Side-chain variants of an antibody Fv against a bacterial RHS repeat protein

The target, a bacterial RHS repeat protein: MIYTRQRKRTQLPGGYFHLQEERSKTRVSGYGHGDHIKLKDEYGNIWRGSATRNPDNSVAYRFRDGQGRTLTGVSDNVAVTLRDEKGNTWKGVVD

The starting Fv: VH: QVQLVQSGAEVKKPGASVKVSCKASGYTFTNNTMHWVRQAPGQGLEWMGYISPNIAKTKYNEKFKGKATMTSDTSASTAYMELSSLRSDDTAVYYCARYEMSGRAFRYWGQGTTVTVSS VL: DIVMTQSPSTLSASVGDRVTITCKASQSIGNWLAWYQQKPGKAPKLLISDATKLQSGVPSRFSGSGSGTEFTLTISSLQPDDFATYFCQQLGSKPFTFGQGTKLEIK

This is the structural model for those sequences.
Amino acid sequence: MIYTRQRKRTQLPGGYFHLQEERSKTRVSGYGHGDHIKLKDEYGNIWRGSATRNPDNSVAYRFRDGQGRTLTGVSDNVAVTLRDEKGNTWKGVVD
Amino acid sequence: QVQLVQSGAEVKKPGASVKVSCKASGYTFTNNTMHWVRQAPGQGLEWMGYISPNIAKTKYNEKFKGKATMTSDTSASTAYMELSSLRSDDTAVYYCARYEMSGRAFRYWGQGTTVTVSS
Amino acid sequence: DIVMTQSPSTLSASVGDRVTITCKASQSIGNWLAWYQQKPGKAPKLLISDATKLQSGVPSRFSGSGSGTEFTLTISSLQPDDFATYFCQQLGSKPFTFGQGTKLEIK
Repeated sequence: MIYTRQRKRTQLPGGYFHLQEERSKTRVSGYGHGDHIKLKDEYGNIWRGSATRNPDNSVAYRFRDGQGRTLTGVSDNVAVTLRDEKGNTWKGVVD
Repeated sequence: QVQLVQSGAEVKKPGASVKVSCKASGYTFTNNTMHWVRQAPGQGLEWMGYISPNIAKTKYNEKFKGKATMTSDTSASTAYMELSSLRSDDTAVYYCARYEMSGRAFRYWGQGTTVTVSS
Repeated sequence: DIVMTQSPSTLSASVGDRVTITCKASQSIGNWLAWYQQKPGKAPKLLISDATKLQSGVPSRFSGSGSGTEFTLTISSLQPDDFATYFCQQLGSKPFTFGQGTKLEIK
């Protein structure tokens, strides 16, 4: 038996992302759900990644840009907090 | 040391508008979303929406779209909420409250601003 | 919208009593629930976050329990300072709705 998952993009974790690195004030924004999230920073770099719902109903994110830089972290229903590989903090919202 | 100080009470006539301010101190203003909550006389609390000052994004409870406009001035560490086309049922206390990402709640509240709309 | 229903709406009790206030969500909110105390003319004060996490400076006689759709605030031995109105709030889904409140009165 093949289980077909009925998927609408709005049912997967994600949405519209608006984030800023706390020290540099560098902004990144974009859109997506599930494994198909694309962000763009103010310098034109593209970040691609995914969102996975945790057992406690928070959402985990993992993004990479074209140079191998990473952003990982979590959100709730209001705020997103991510860390890059150097330990810098990025904060914002997912709508 | 975190403190939210709101503007004073307002008495308005129907059809007017009002802009309530909420000045934040004791933390970096852009680190948290600022939310607005209303409480009509003798009634419970209603979440109205928020502004994220670092990116100037808002989210409204659908009930208050077109009634409330939330803005901020980062250089003044101040959030604002404007209520338009006031009616008598807009009479309430309006609170600003800071959202806590750790613990998912509102730990810090302004003292409230009473808006009275008298016909 | 998720409807939060508190019971009872009014509760009369004496100093030293153990009281419980219940909050029911119309759909599951996990543990994303806060409890507030409000006294007349004052802003709400956060007591408990994430259903069970007691806030700094809140007396240990306050406790929270529950998950999913049903939540309880317990005051193990009432003190005079505890006579107030109590609200739950869900933060599981926007809009972040509050319960209608429970007024705790001295008997």

The site combined target strands with loops around D56 and D76 to A79. In the starting design, both antibody chains gathered around D76, N77 and V78, while CDR-H2 reached H18 on a strand. Antibody residues carry the prefix H: (heavy) or L: (light) and are numbered sequentially along each chain; unprefixed residues are the target's. All structures and binding effects were computed, and experiments would be needed to confirm them. Each candidate was made from, and compared with, the baseline, meaning the best design so far.

1. The H:K57->Y and L:G30->Y candidate looked like a better predicted binder than the baseline. In CDR-H2, the new tyrosine kept the lysine's contact with H18, added packing against V93 and D95, and hydrogen-bonded to D95. In CDR-L1, L:Y30 rested on N57, where glycine had made no steady contact. Both rings extended the interface, but their contributions were not separated. Both were carried forward.

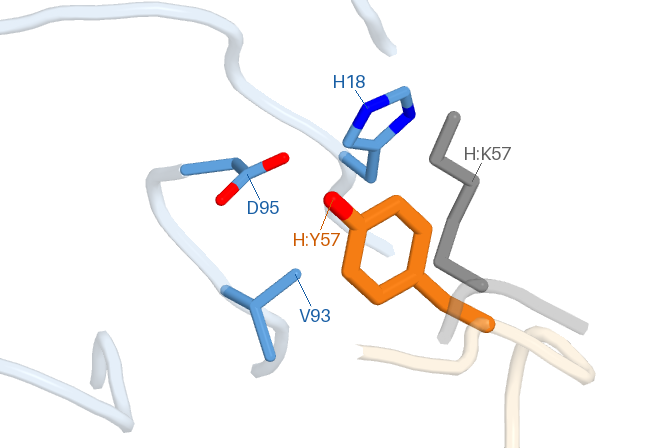
H:K57->Y is shown with the old side chain gray, the new one orange and target residues H18, V93 and D95 blue. Throughout, dashed lines are the polar contacts of just the one model drawn; a bond that most other predictions lack is treated as absent in the text.

2. The binding prediction for L:W32->T was a large loss. This CDR-L1 tryptophan had lain across N57, S58, D76 and N77 and hydrogen-bonded to the D56 backbone. The candidate could not be placed reliably, but threonine was presumably too small to bridge those two target segments.

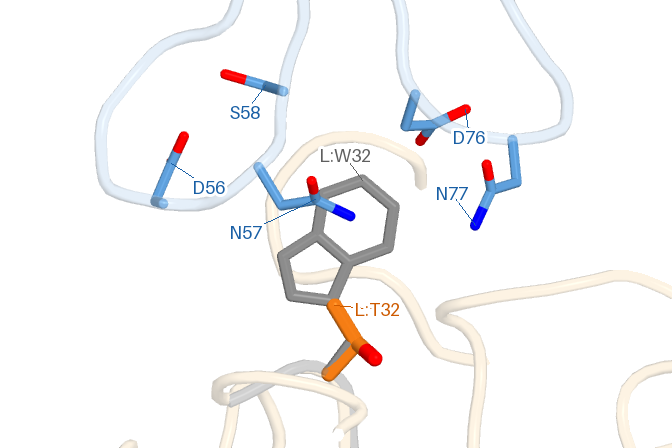
L:W32->T is overlaid on the baseline pose beside D56, N57, S58, D76 and N77.

3. L:Y30->S greatly weakened predicted binding, and the bound arrangement was uncertain. Serine kept a hydroxyl but lacked the ring that had met N57, suggesting that the ring's surface mattered.

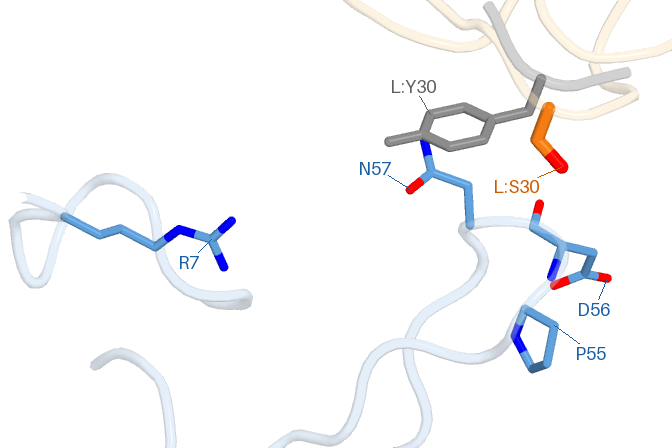
L:Y30->S is shown near P55, D56 and N57.

4. With L:K94->H, computed binding went down sharply. This CDR-L3 lysine had hydrogen-bonded to the N77 backbone. The shorter, stiffer histidine may have been unable to reach it, although no dependable structure confirmed this.

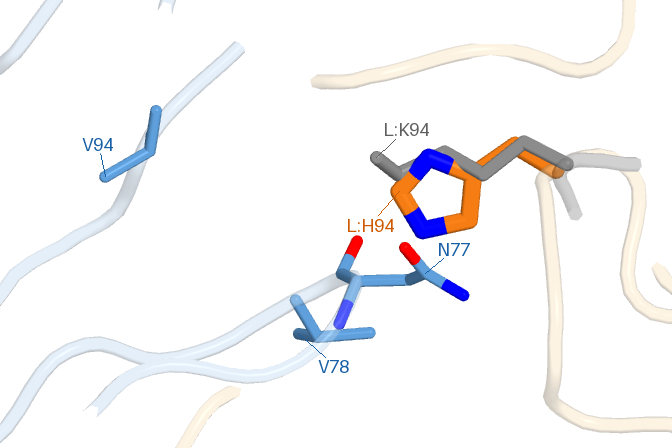
L:K94->H is overlaid on the baseline pose beside N77, V78 and V94.

5. H:I55->V made the Fv far superior to the baseline in predicted binding. Isoleucine had touched only H18, whereas valine met both H18 and L19, and its backbone hydrogen-bonded to R27. Trimming one carbon perhaps let CDR-H2 settle closer to the strands. This candidate became the baseline.

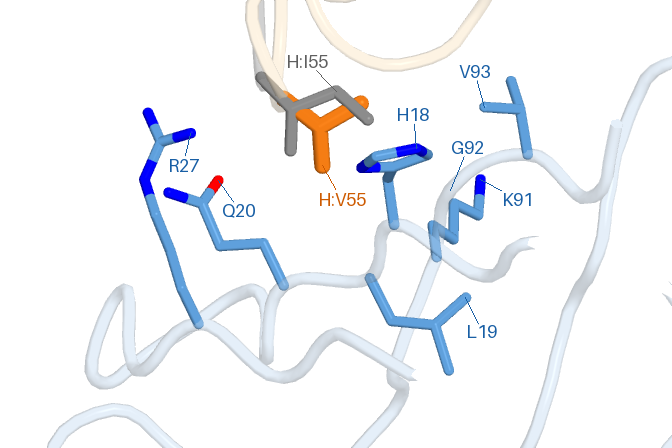
H:I55->V is shown with target residues including H18, L19 and R27.

6. Modelled binding under H:Y99->F and L:F96->Y was severely impaired, with no convincing complex. In CDR-H3, H:Y99 had packed against D76 and V78 and given D76 a hydrogen bond that phenylalanine cannot supply. In CDR-L3, the ring touching N77 and V78 gained a hydroxyl that may have crowded them. Either mutation could have been responsible.

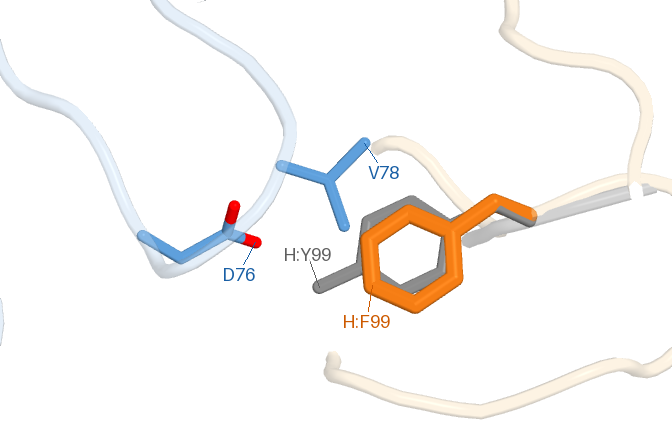
H:Y99->F is overlaid on the baseline pose beside D76 and V78.

7. The L:K94->F candidate looked like a much worse predicted binder than the baseline. Its placement was uncertain, but a phenyl ring has no donor to replace the lysine's hydrogen bond to the N77 backbone.

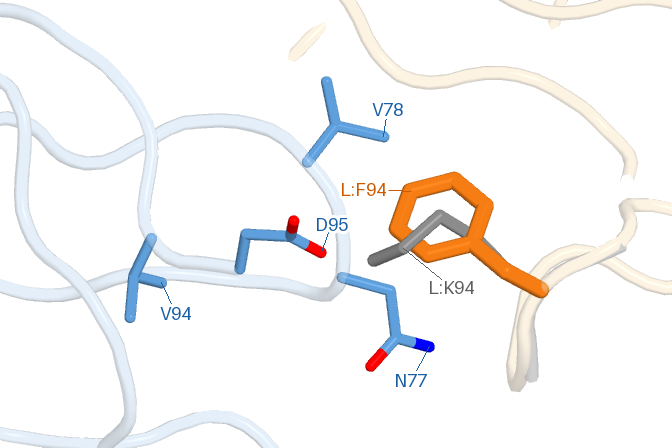
L:K94->F is overlaid on the baseline pose beside N77, V78, V94 and D95.

8. The binding prediction for H:V55->Y was a large loss. Tyrosine still touched H18 and L19, added packing against Q20 and R27, and hydrogen-bonded to the Q20 backbone. However, its own backbone no longer bonded to R27, H:N54 lost its bond to the K91 backbone, and H:M101 lost contact with D76. The bulky ring apparently gained local contacts at the expense of the wider fit.

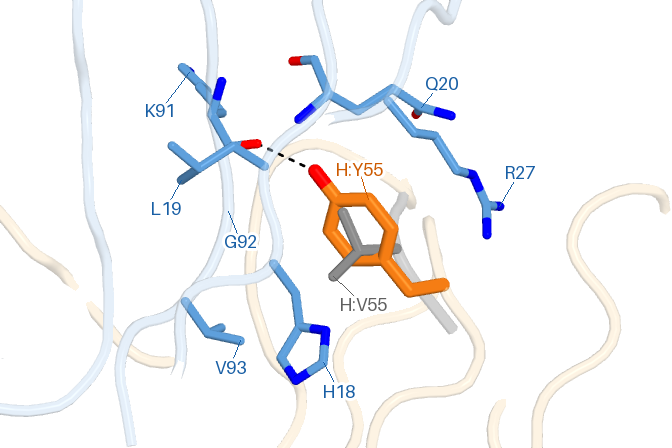
H:V55->Y is shown with target residues including H18, L19, Q20 and R27.

9. Together, H:Y50->R and L:F96->E greatly weakened predicted binding and left no trustworthy model. In CDR-H2, H:Y50 had contacted V78 and V93, while L:F96 had contacted N77 and V78. Placing charges around the nonpolar V78 was probably costly, though neither mutation was tested alone.

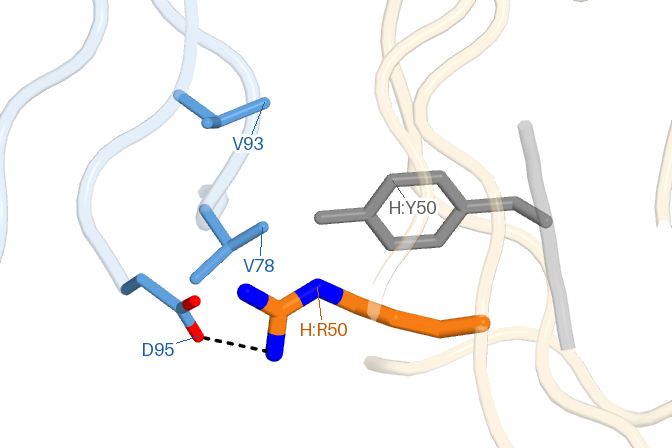
H:Y50->R is shown near V78, V93 and D95.

10. With L:Y30->K, computed binding fell steeply, and the pose was unresolved. Lysine offered length but, like serine, no flat face for N57, which again suggested a preference for a ring.

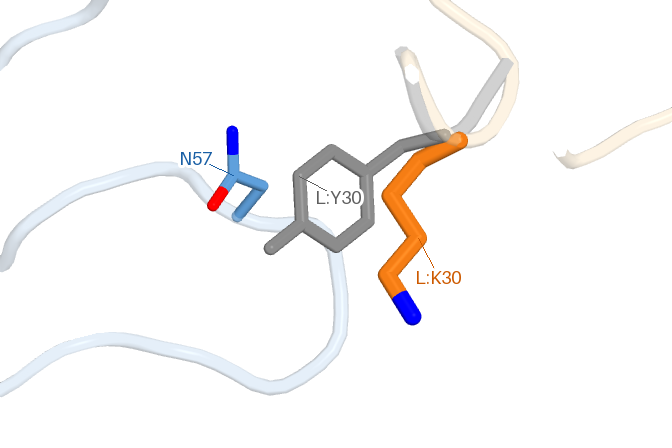
L:Y30->K is overlaid on the baseline pose beside N57.

11. L:W32->Y with L:K94->L made the Fv far inferior to the baseline in predicted binding. Tyrosine may not have matched the indole's broad coverage or its bond to the D56 backbone, and the leucine side chain could not hydrogen-bond to the N77 backbone. No reliable complex emerged, and the two effects could not be separated.

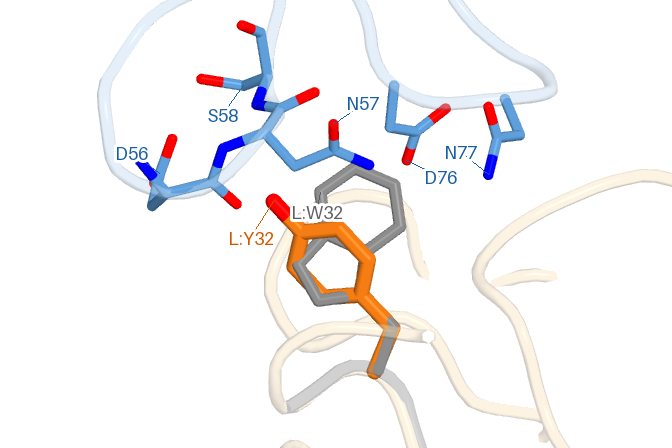
L:W32->Y is overlaid on the baseline pose beside D56, N57, S58, D76 and N77.

12. Modelled binding under L:W32->E was severely impaired, with no well-defined placement. As with threonine, losing the indole's packing was a likely cause. Repulsion from D56 and D76 may have added to the penalty.

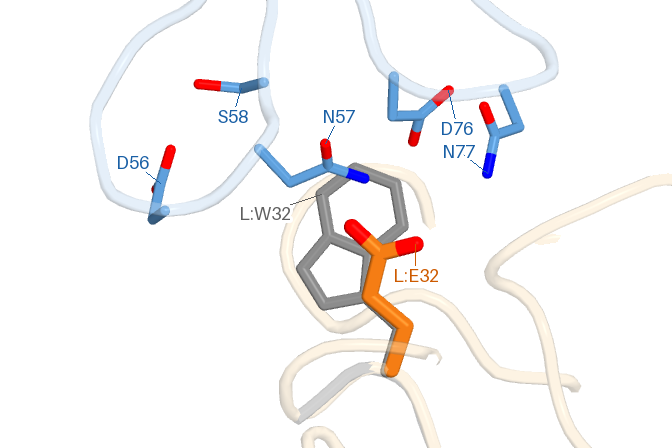
L:W32->E is overlaid on the baseline pose beside D56, N57, S58, D76 and N77.

13. The L:F96->H candidate looked like a much worse predicted binder than the baseline. Its geometry was uncertain, but the smaller, more polar imidazole presumably covered N77 and V78 less well than phenylalanine had.

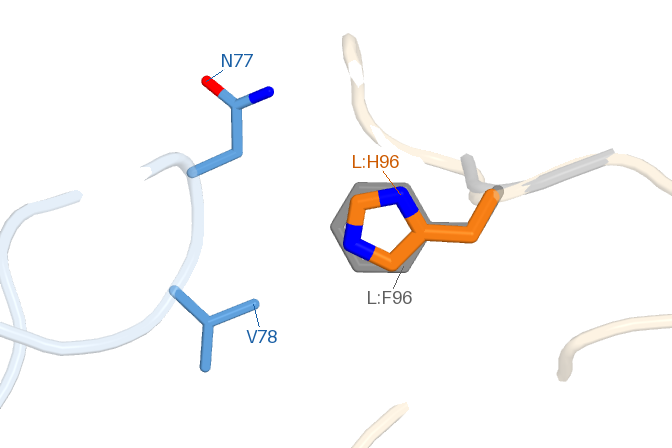
L:F96->H is overlaid on the baseline pose beside N77 and V78.

14. The binding prediction for H:M101->S was a large loss. This CDR-H3 methionine had stretched along V74, S75, D76 and A79. The candidate gave no dependable structure, but a short, polar serine was unlikely to fill that space.

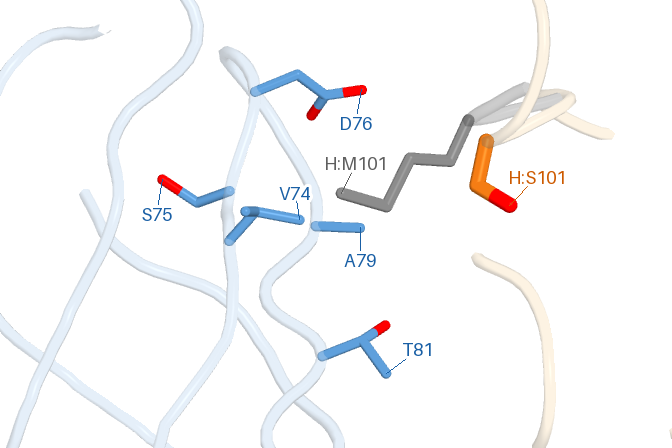
H:M101->S is overlaid on the baseline pose beside V74, S75, D76, A79 and T81.

15. H:R104->S greatly weakened predicted binding and left the complex poorly defined. This CDR-H3 arginine had leaned against D76. Serine gave up both reach and positive charge, either of which could have mattered beside an aspartate.

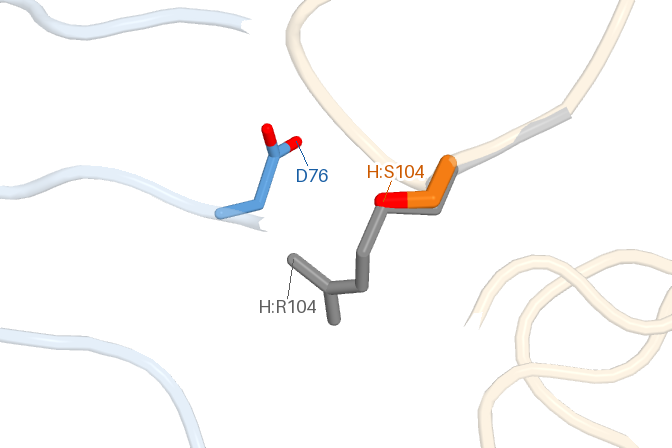
H:R104->S is overlaid on the baseline pose beside D76.

16. With H:Y50->F, computed binding went up. The ring stayed on V78 but left V93, and H:K59 lost its packing and salt bridge with D95. In exchange, the H:N31 backbone hydrogen-bonded to K91, H:V55 reached G92, and L:Y30 reached D56. Removing the hydroxyl seemingly allowed a favorable shift while keeping V78 covered. This candidate became the baseline.

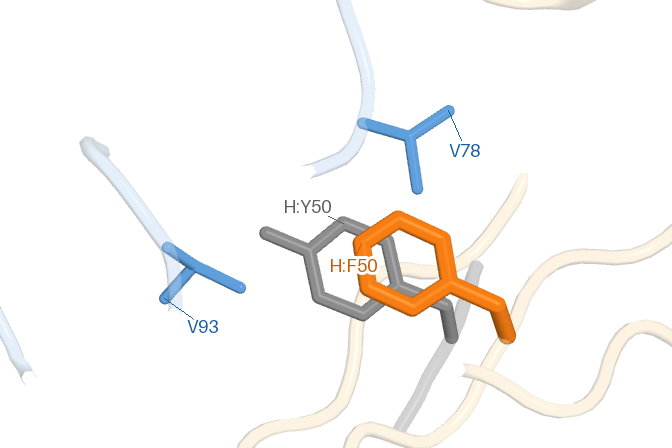
H:Y50->F is shown near V78 and V93.

17. H:T33->A made the Fv far inferior to the baseline in predicted binding. This CDR-H1 threonine had packed against V78, which alanine only grazed. The smaller side chain probably left a gap in the pocket around that valine.

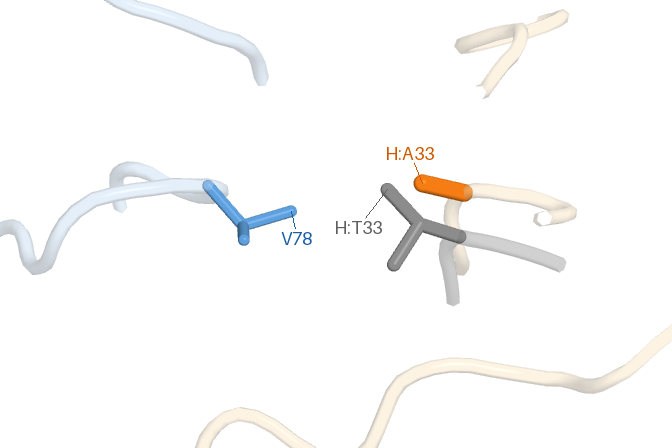
H:T33->A is shown near V78.

18. Modelled binding under H:N54->E and H:Y99->N was severely impaired, and no credible pose was found. In CDR-H2, H:N54 had hydrogen-bonded to R27 through its backbone and to the K91 backbone through its side chain. Glutamate lacks that amide donor, while asparagine in place of H:Y99 probably fell short of D76 and V78. The loss could not be assigned to either alone.

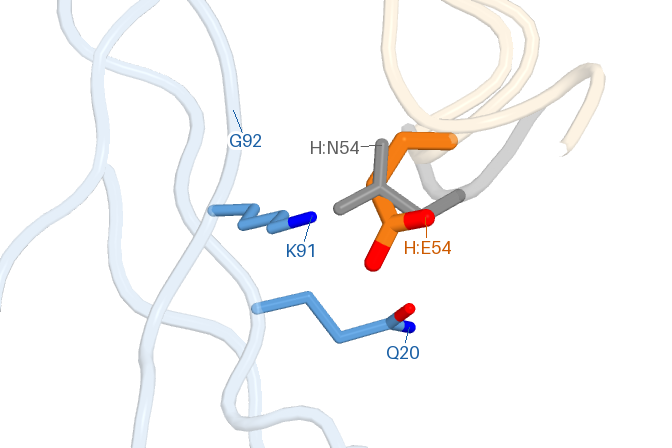
H:N54->E is shown near Q20, K91 and G92.

The best design overall combined H:Y50->F, H:I55->V, H:K57->Y and L:G30->Y. It was predicted to bind far better than the start, and its interface was modelled with confidence.

The final Fv: VH: QVQLVQSGAEVKKPGASVKVSCKASGYTFTNNTMHWVRQAPGQGLEWMGFISPNVAYTKYNEKFKGKATMTSDTSASTAYMELSSLRSDDTAVYYCARYEMSGRAFRYWGQGTTVTVSS VL: DIVMTQSPSTLSASVGDRVTITCKASQSIYNWLAWYQQKPGKAPKLLISDATKLQSGVPSRFSGSGSGTEFTLTISSLQPDDFATYFCQQLGSKPFTFGQGTKLEIK

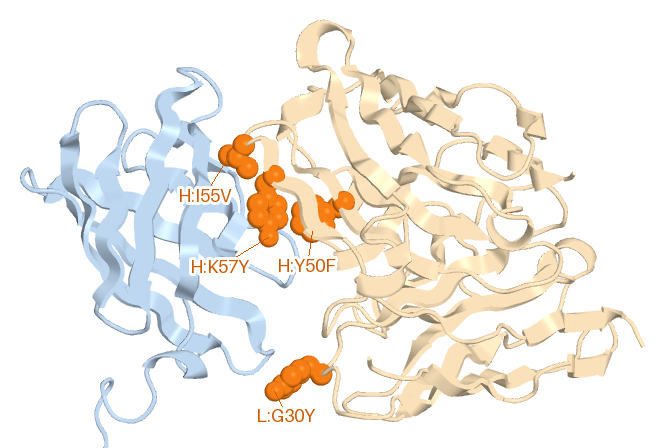
The whole final complex is shown with the target pale blue, the binder pale orange and side chains that differ from the start as orange spheres.

The predictions favored a close grip on the target's D76 to A79 loop. V78 was best enclosed by H:T33, H:H35, H:Y99 and the nonpolar rings of H:F50 and L:F96, with the long H:M101 lying along neighboring residues. Hydrogen bonds completed the grip: H:Y99 bonded to D76, the L:L91 and L:G92 backbones to N77, and L:K94 to the N77 backbone. Around D56 and N57, the models favored the broad rings of L:W32 and L:Y30, together with the positive H:R104, which formed a salt bridge with D56 in the final design. On the strands, they favored a compact valine at H:V55, flanked by H:N54 bonding to R27 and K91 and by H:Y57 reaching V93 and D95. They argued against shrinking the side chains that packed on the two loops by more than the H:Y50 hydroxyl, putting polar or charged groups in place of the rings around V78, replacing L:K94 with a ring, or adding bulk at H:V55.